# Antibody substitutions against a cyanobacterial DUF5340 protein

The target was the DUF5340 domain-containing protein from Cyanophyceae.

Target sequence (residues cited without a prefix): MKPIPLPSHVHYELLLQLLERKTLAAVEQQPALKEQVQQMIISLRKAFAQQKQLEDICKQTQVSFECRWSLNSVAAPFDESPNIPSQTPSNVNHT

Starting Fv (heavy chain H: and light chain L:, each numbered sequentially): VH: QVQLVQSGAEVKKPGASVKVSCKASGYTFTSYYMHWVRQAPGQGLEWIGKIDPENGQTHFNQKFEDRATLTVDRSTSTVYMELSSLRSEDTAVYYCAKEYSFVLAYWGQGTTVTVSS VL: DIQMTQSPSSLSASVGDRVTITCRTSGNIDDFAAWYQQKPGKAPKLLIYNNFILQDAVPSRFSGSGSGTDYTLTISSLQPEDFATYYCQHDDLYSYTFGGGTKVEIK

All structures and binding outcomes here were computed, not measured.

## H:Y32D and H:Y100G

The first design, H:Y32D with H:Y100G, was predicted to destabilize the complex. H:Y32 in CDR-H1 had rested against E13 and Q17, and H:Y100 in CDR-H3 against E13. Aspartate offered a hydrogen bond to Q17, while glycine made no consistent contact. Uncovering E13 and placing an acid nearby probably both hurt. The starting Fv remained the template, the best design so far.

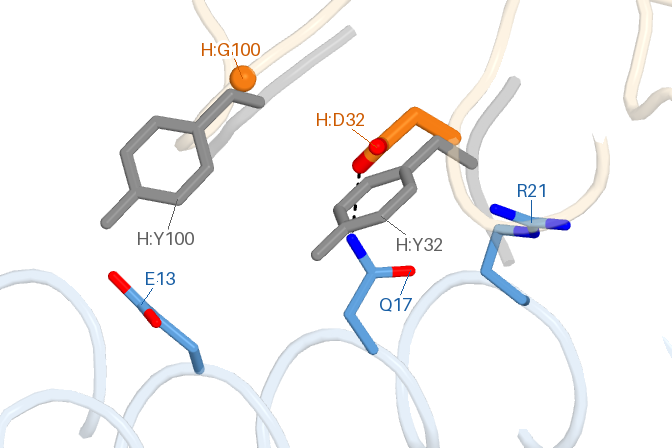
H:Y32D and H:Y100G with E13, Q17 and R21, showing old side chains in gray, new ones in orange and target residues in blue. Each close-up shows one of several predicted models, with close polar atoms joined by dashes; the discussion ignores those that don't recur across predictions.

## H:Y32K and L:L93K

H:Y32K with L:L93K left predicted binding about the same, and neither was kept. H:K32 formed a salt bridge with E13 and still lay against Q17. In CDR-L3, L:K93 retained leucine's contact with Q38 but lost I41, and neighboring L:Y94 left K34. The new charge pair may have offset the lost packing.

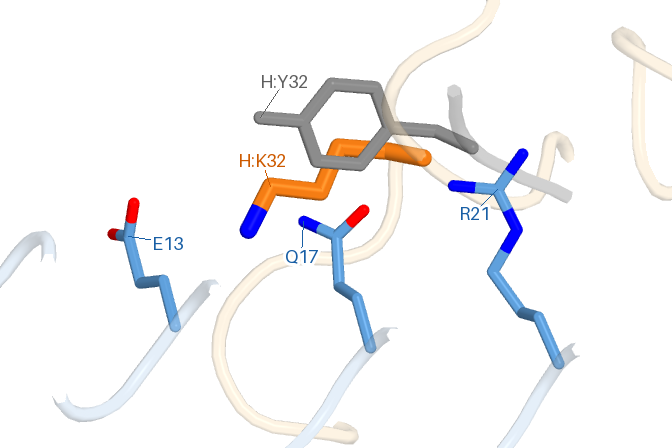
H:Y32K with target residues E13, Q17 and R21.

## H:S101F

H:S101F was predicted to stabilize the complex and entered the template. The CDR-H3 serine had only grazed R45, whereas phenylalanine settled against Y12, E13, L16 and F48. Covering this largely hydrophobic helical surface with an aromatic ring likely outweighed the loss of H:Y100's contact with E13.

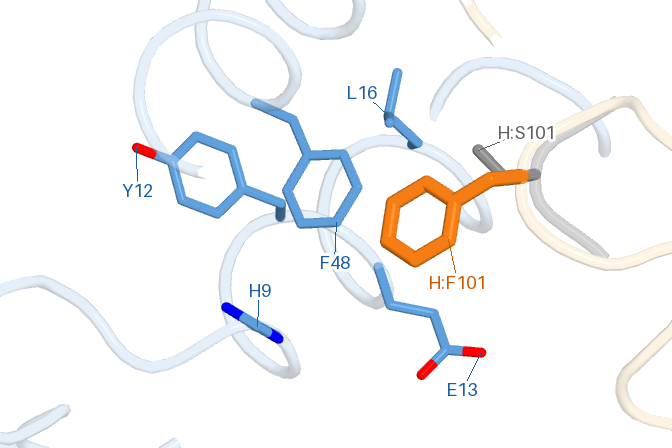
H:S101F with target residues H9, Y12, E13, L16 and F48.

## L:F52W and L:Y94K

The calculation was indifferent to L:F52W with L:Y94K, so the template stood. In CDR-L2, the larger tryptophan added K52 to phenylalanine's contacts with A49 and Q53. L:Y94 had leaned on L24 and K34, but lysine gave up that packing and put a positive charge beside K34. A gain and a loss may have canceled.

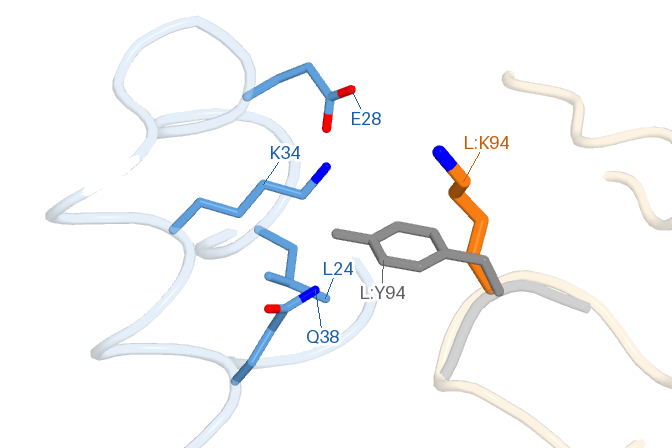
L:Y94K with target residues L24, E28, K34 and Q38.

## H:F102L and L:I53A

The design carrying H:F102L and L:I53A was a poorer predicted binder and was dropped. H:F102 in CDR-H3 had spanned L16, E20, I41 and R45; leucine reached only E20 and R45. In CDR-L2, shortening L:I53 preserved contact with A49 but lost F48 and K52. Both substitutions exposed hydrophobic target surface, which a new L:D56–K52 salt bridge apparently could not make up for.

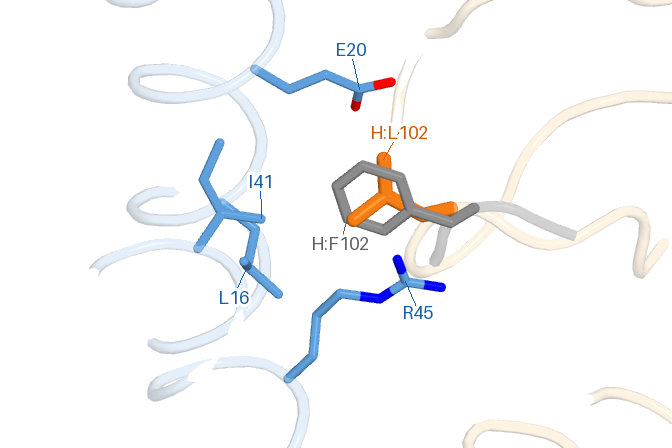
H:F102L with target residues L16, E20, I41 and R45.

## H:Y32E and L:F32Y

H:Y32E with L:F32Y was strongly disfavored by the calculation and discarded. H:Y32 had hydrogen-bonded to E13 and covered E13 and Q17, while L:F32 in CDR-L1 had lain across I42, R45 and K46. The variant could not be placed reliably on the target, so it offered no contacts to interpret. Repulsion between H:E32 and E13 was plausible, but the added tyrosine hydroxyl could also have contributed.

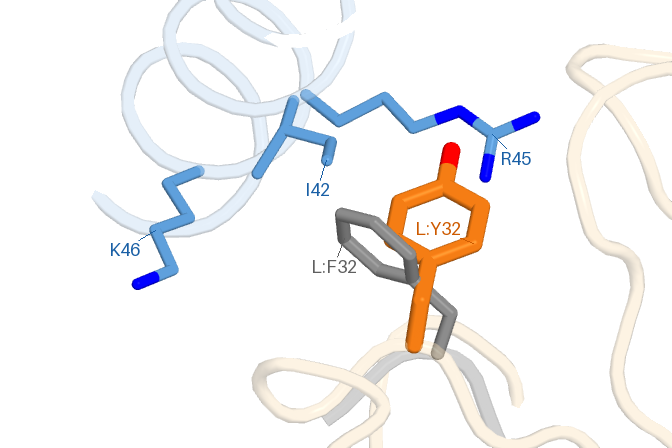
L:F32Y with target residues I42, R45 and K46.

## H:E99Y and H:F102I

The predicted effect of H:E99Y with H:F102I was negative, and the template was unchanged. Tyrosine replaced a like-charge approach to E20 with a hydrogen bond, but isoleucine kept only R45 of H:F102's partners. The Fv shifted, gaining hydrogen bonds to Q17 and E28 while losing the H:K50 salt bridge and H:Y33 packing at E20. Any benefit from removing the repulsion seemed to be lost in this rearrangement.

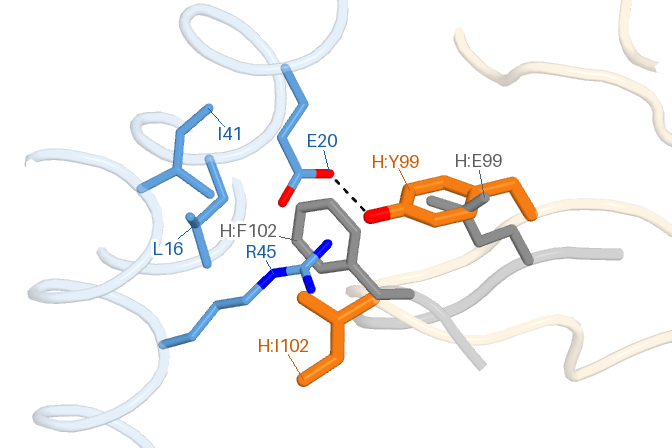
H:F102I and H:E99Y with target residues L16, E20, I41 and R45.

## H:F101S and L:N50H

H:F101S with L:N50H was expected to reduce affinity sharply and was set aside. No dependable binding geometry emerged. The reversion removed the ring covering Y12, E13, L16 and F48, and histidine replaced a CDR-L2 asparagine that had only skirted R45 and A49. This sequence differed from the starting Fv only by L:N50H, suggesting that the bulkier histidine fitted poorly there.

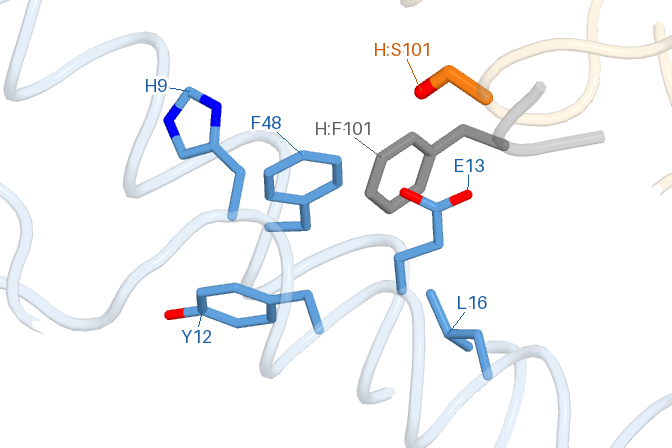
H:F101S with target residues H9, Y12, E13, L16 and F48.

## H:Q57K and L:L93M

H:Q57K with L:L93M gave a better predicted binder, which became the template. In CDR-H2, glutamine had scarcely met R21 and A25, whereas lysine formed a salt bridge with E28 in a target loop. The flexible methionine kept leucine's contacts with Q38 and I41 and extended to L24 and I42. Either the charge pair or the broader packing could have produced the gain.

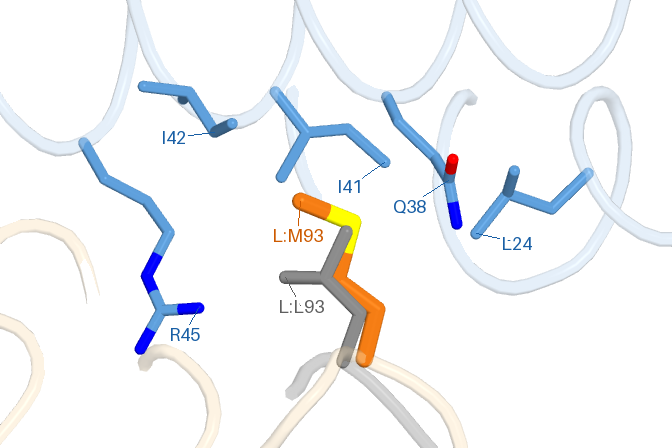
L:L93M with target residues L24, Q38, I41, I42 and R45.

## H:D52N and L:Y94R

H:D52N with L:Y94R was predicted to destabilize the complex severely, and neither was retained. Neutralizing H:D52 in CDR-H2 broke its salt bridge with R21. L:R94 abandoned tyrosine's packing against L24 and K34 and brought a like charge near K34. Lysine had done much the same in a design with no net change, so the lost R21 bridge was the stronger suspect, though it was not tested alone.

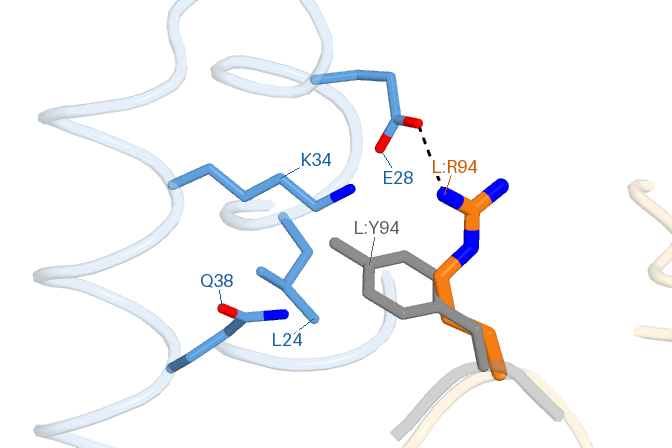
L:Y94R with target residues L24, E28, K34 and Q38.

## H:S31D and L:F32L

H:S31D with L:F32L was expected to enhance affinity, and both joined the template. H:D31 in CDR-H1 added a backbone hydrogen bond with Q17 to serine's existing one with R21. Leucine kept R45 but relinquished I42 and K46. Meanwhile, L:D92 gained a backbone hydrogen bond with Q38, and L:Y94 bonded to the L24 backbone and reached E28. The pair may have let CDR-L3 seat more closely.

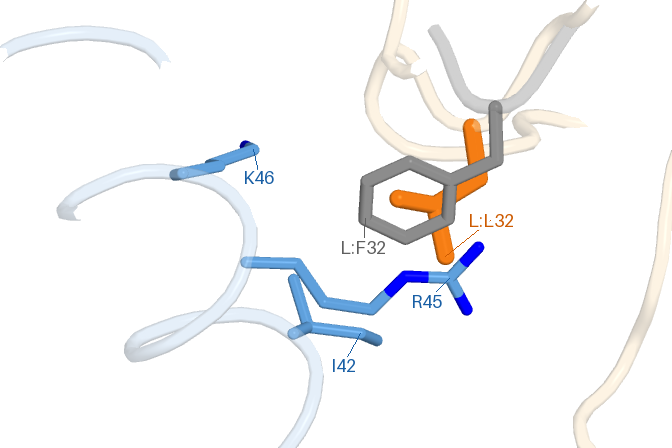
L:F32L with target residues I42, R45 and K46.

## L:I53V and L:M93G

L:I53V with L:M93G had an essentially neutral predicted effect and was not adopted. Valine held A49 and K52 but lost F48. Glycine gave up methionine's contacts with Q38, I41 and I42, merely brushing E20 and L24. The contacts did not explain this tolerance, which suggested that methionine's packing was dispensable here.

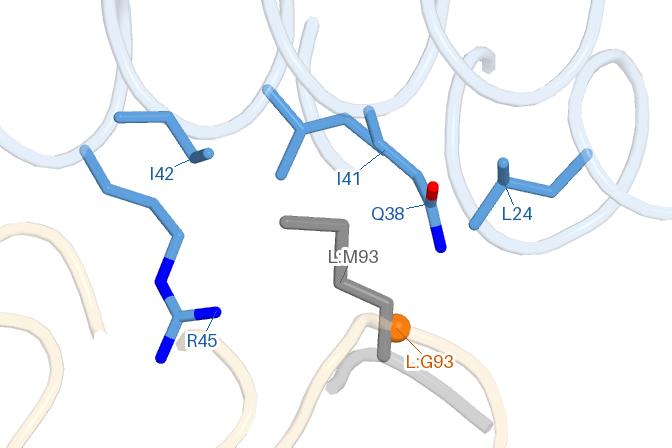
L:M93G with target residues L24, Q38, I41, I42 and R45.

## H:D31Q and L:D31Q

With H:D31Q and L:D31Q, expected affinity was about unchanged, as the template remained. H:Q31 preserved the backbone hydrogen bonds with Q17 and R21, so these apparently needed no acidic side chain. L:Q31 in CDR-L1 lost aspartate's contact with K46, while L:L32 picked up I42.

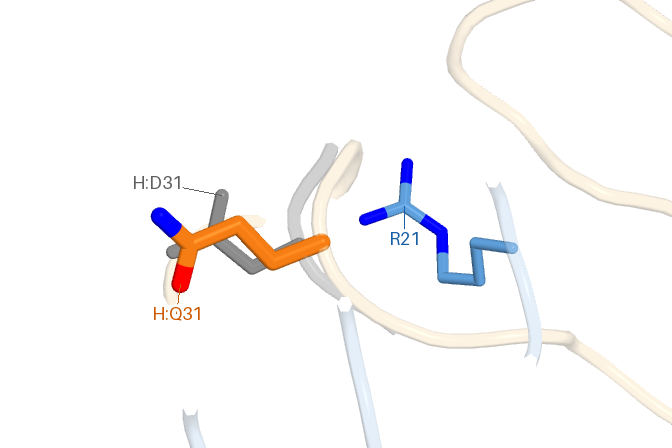
H:D31Q with target residue R21.

## L:D30N

L:D30N was neither favored nor disfavored by the calculation and was not carried forward. The CDR-L1 asparagine stayed against I42 but lost the salt bridge with K46. Adjacent L:D31 took over that bridge, and L:L32 gained contact with I42. The neighboring acids therefore seemed able to stand in for one another.

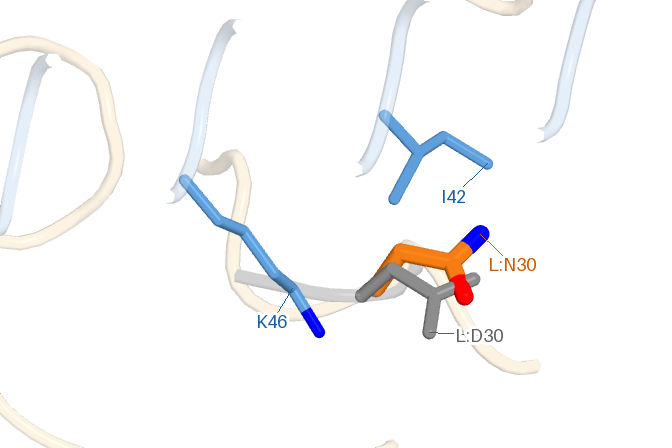
L:D30N with target residues I42 and K46.

## H:Y33N and L:L32Y

The predicted effect of H:Y33N with L:L32Y was negative, leaving the template in place. H:Y33 in CDR-H1 had stacked against E20 and R21; asparagine kept R21 but exchanged the E20 packing for a hydrogen bond. L:Y32 contacted R45, as leucine had, while the L:D30–K46 bridge disappeared. Reduced coverage of E20 or poor accommodation of L:Y32, present in an earlier disfavored design too, could have been responsible.

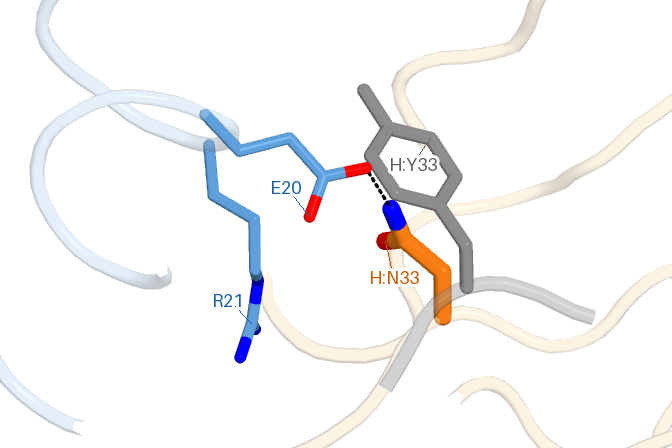
H:Y33N with target residues E20 and R21.

## H:E99R and H:F102R

H:E99R with H:F102R produced a far poorer predicted binder and was rejected. H:R99 traded a like-charge approach to E20 for one to R45. H:R102 kept L16 and R45, adding a backbone hydrogen bond with the latter, but lost E20 and I41. The L:D91–R45 salt bridge also disappeared. Crowding positive charge around R45 probably cost more than the new hydrogen bonds returned.

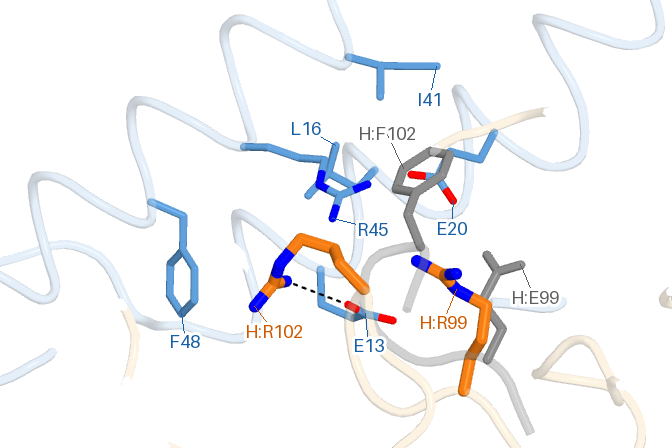
H:F102R and H:E99R with target residues E13, L16, E20, I41, R45 and F48.

## The final design and the target's preferences

The best design carried H:S31D, H:Q57K, H:S101F, L:F32L and L:L93M. It was a far better predicted binder than the starting Fv, with a confidently modelled interface.

Final sequence: VH: QVQLVQSGAEVKKPGASVKVSCKASGYTFTDYYMHWVRQAPGQGLEWIGKIDPENGKTHFNQKFEDRATLTVDRSTSTVYMELSSLRSEDTAVYYCAKEYFFVLAYWGQGTTVTVSS VL: DIQMTQSPSSLSASVGDRVTITCRTSGNIDDLAAWYQQKPGKAPKLLIYNNFILQDAVPSRFSGSGSGTDYTLTISSLQPEDFATYYCQHDDMYSYTFGGGTKVEIK

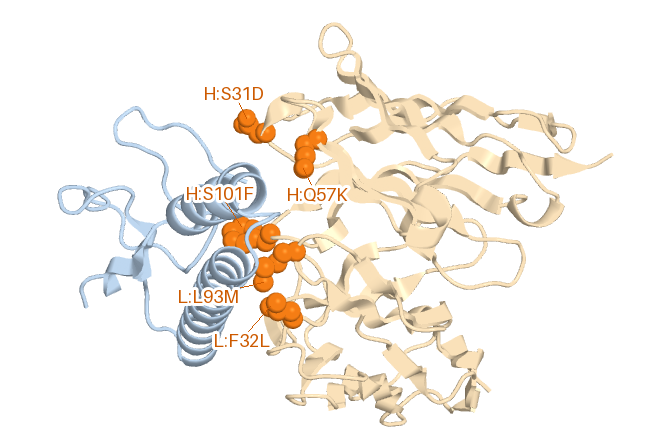
The final complex, with the target in pale blue, the binder in pale orange and side chains differing from the start as orange spheres.

The predictions favored an aromatic CDR-H3 core, with H:F101 covering Y12, E13, L16 and F48, and H:F102 covering L16, E20, I41 and R45. Only H:F101 showed its benefit in isolation, but every design replacing H:F102 fared worse.

Around this core, favored designs had complementary charges: H:D52 and H:E54 at R21, H:K50 at E20, H:K57 at E28, L:D91 at R45, and a CDR-L1 acid near K46. They also retained H:Y32, H:Y33 and L:Y94 for packing, with a compact leucine at L:32. H:31, L:30, L:31 and L:93 appeared permissive.

The calculations argued against acids at H:32, added positive charge near R45, neutralizing H:D52, histidine at L:50 and tyrosine at L:32, although each warning came from paired substitutions. Extra hydrogen bonds did not rescue designs that disrupted the aromatic core.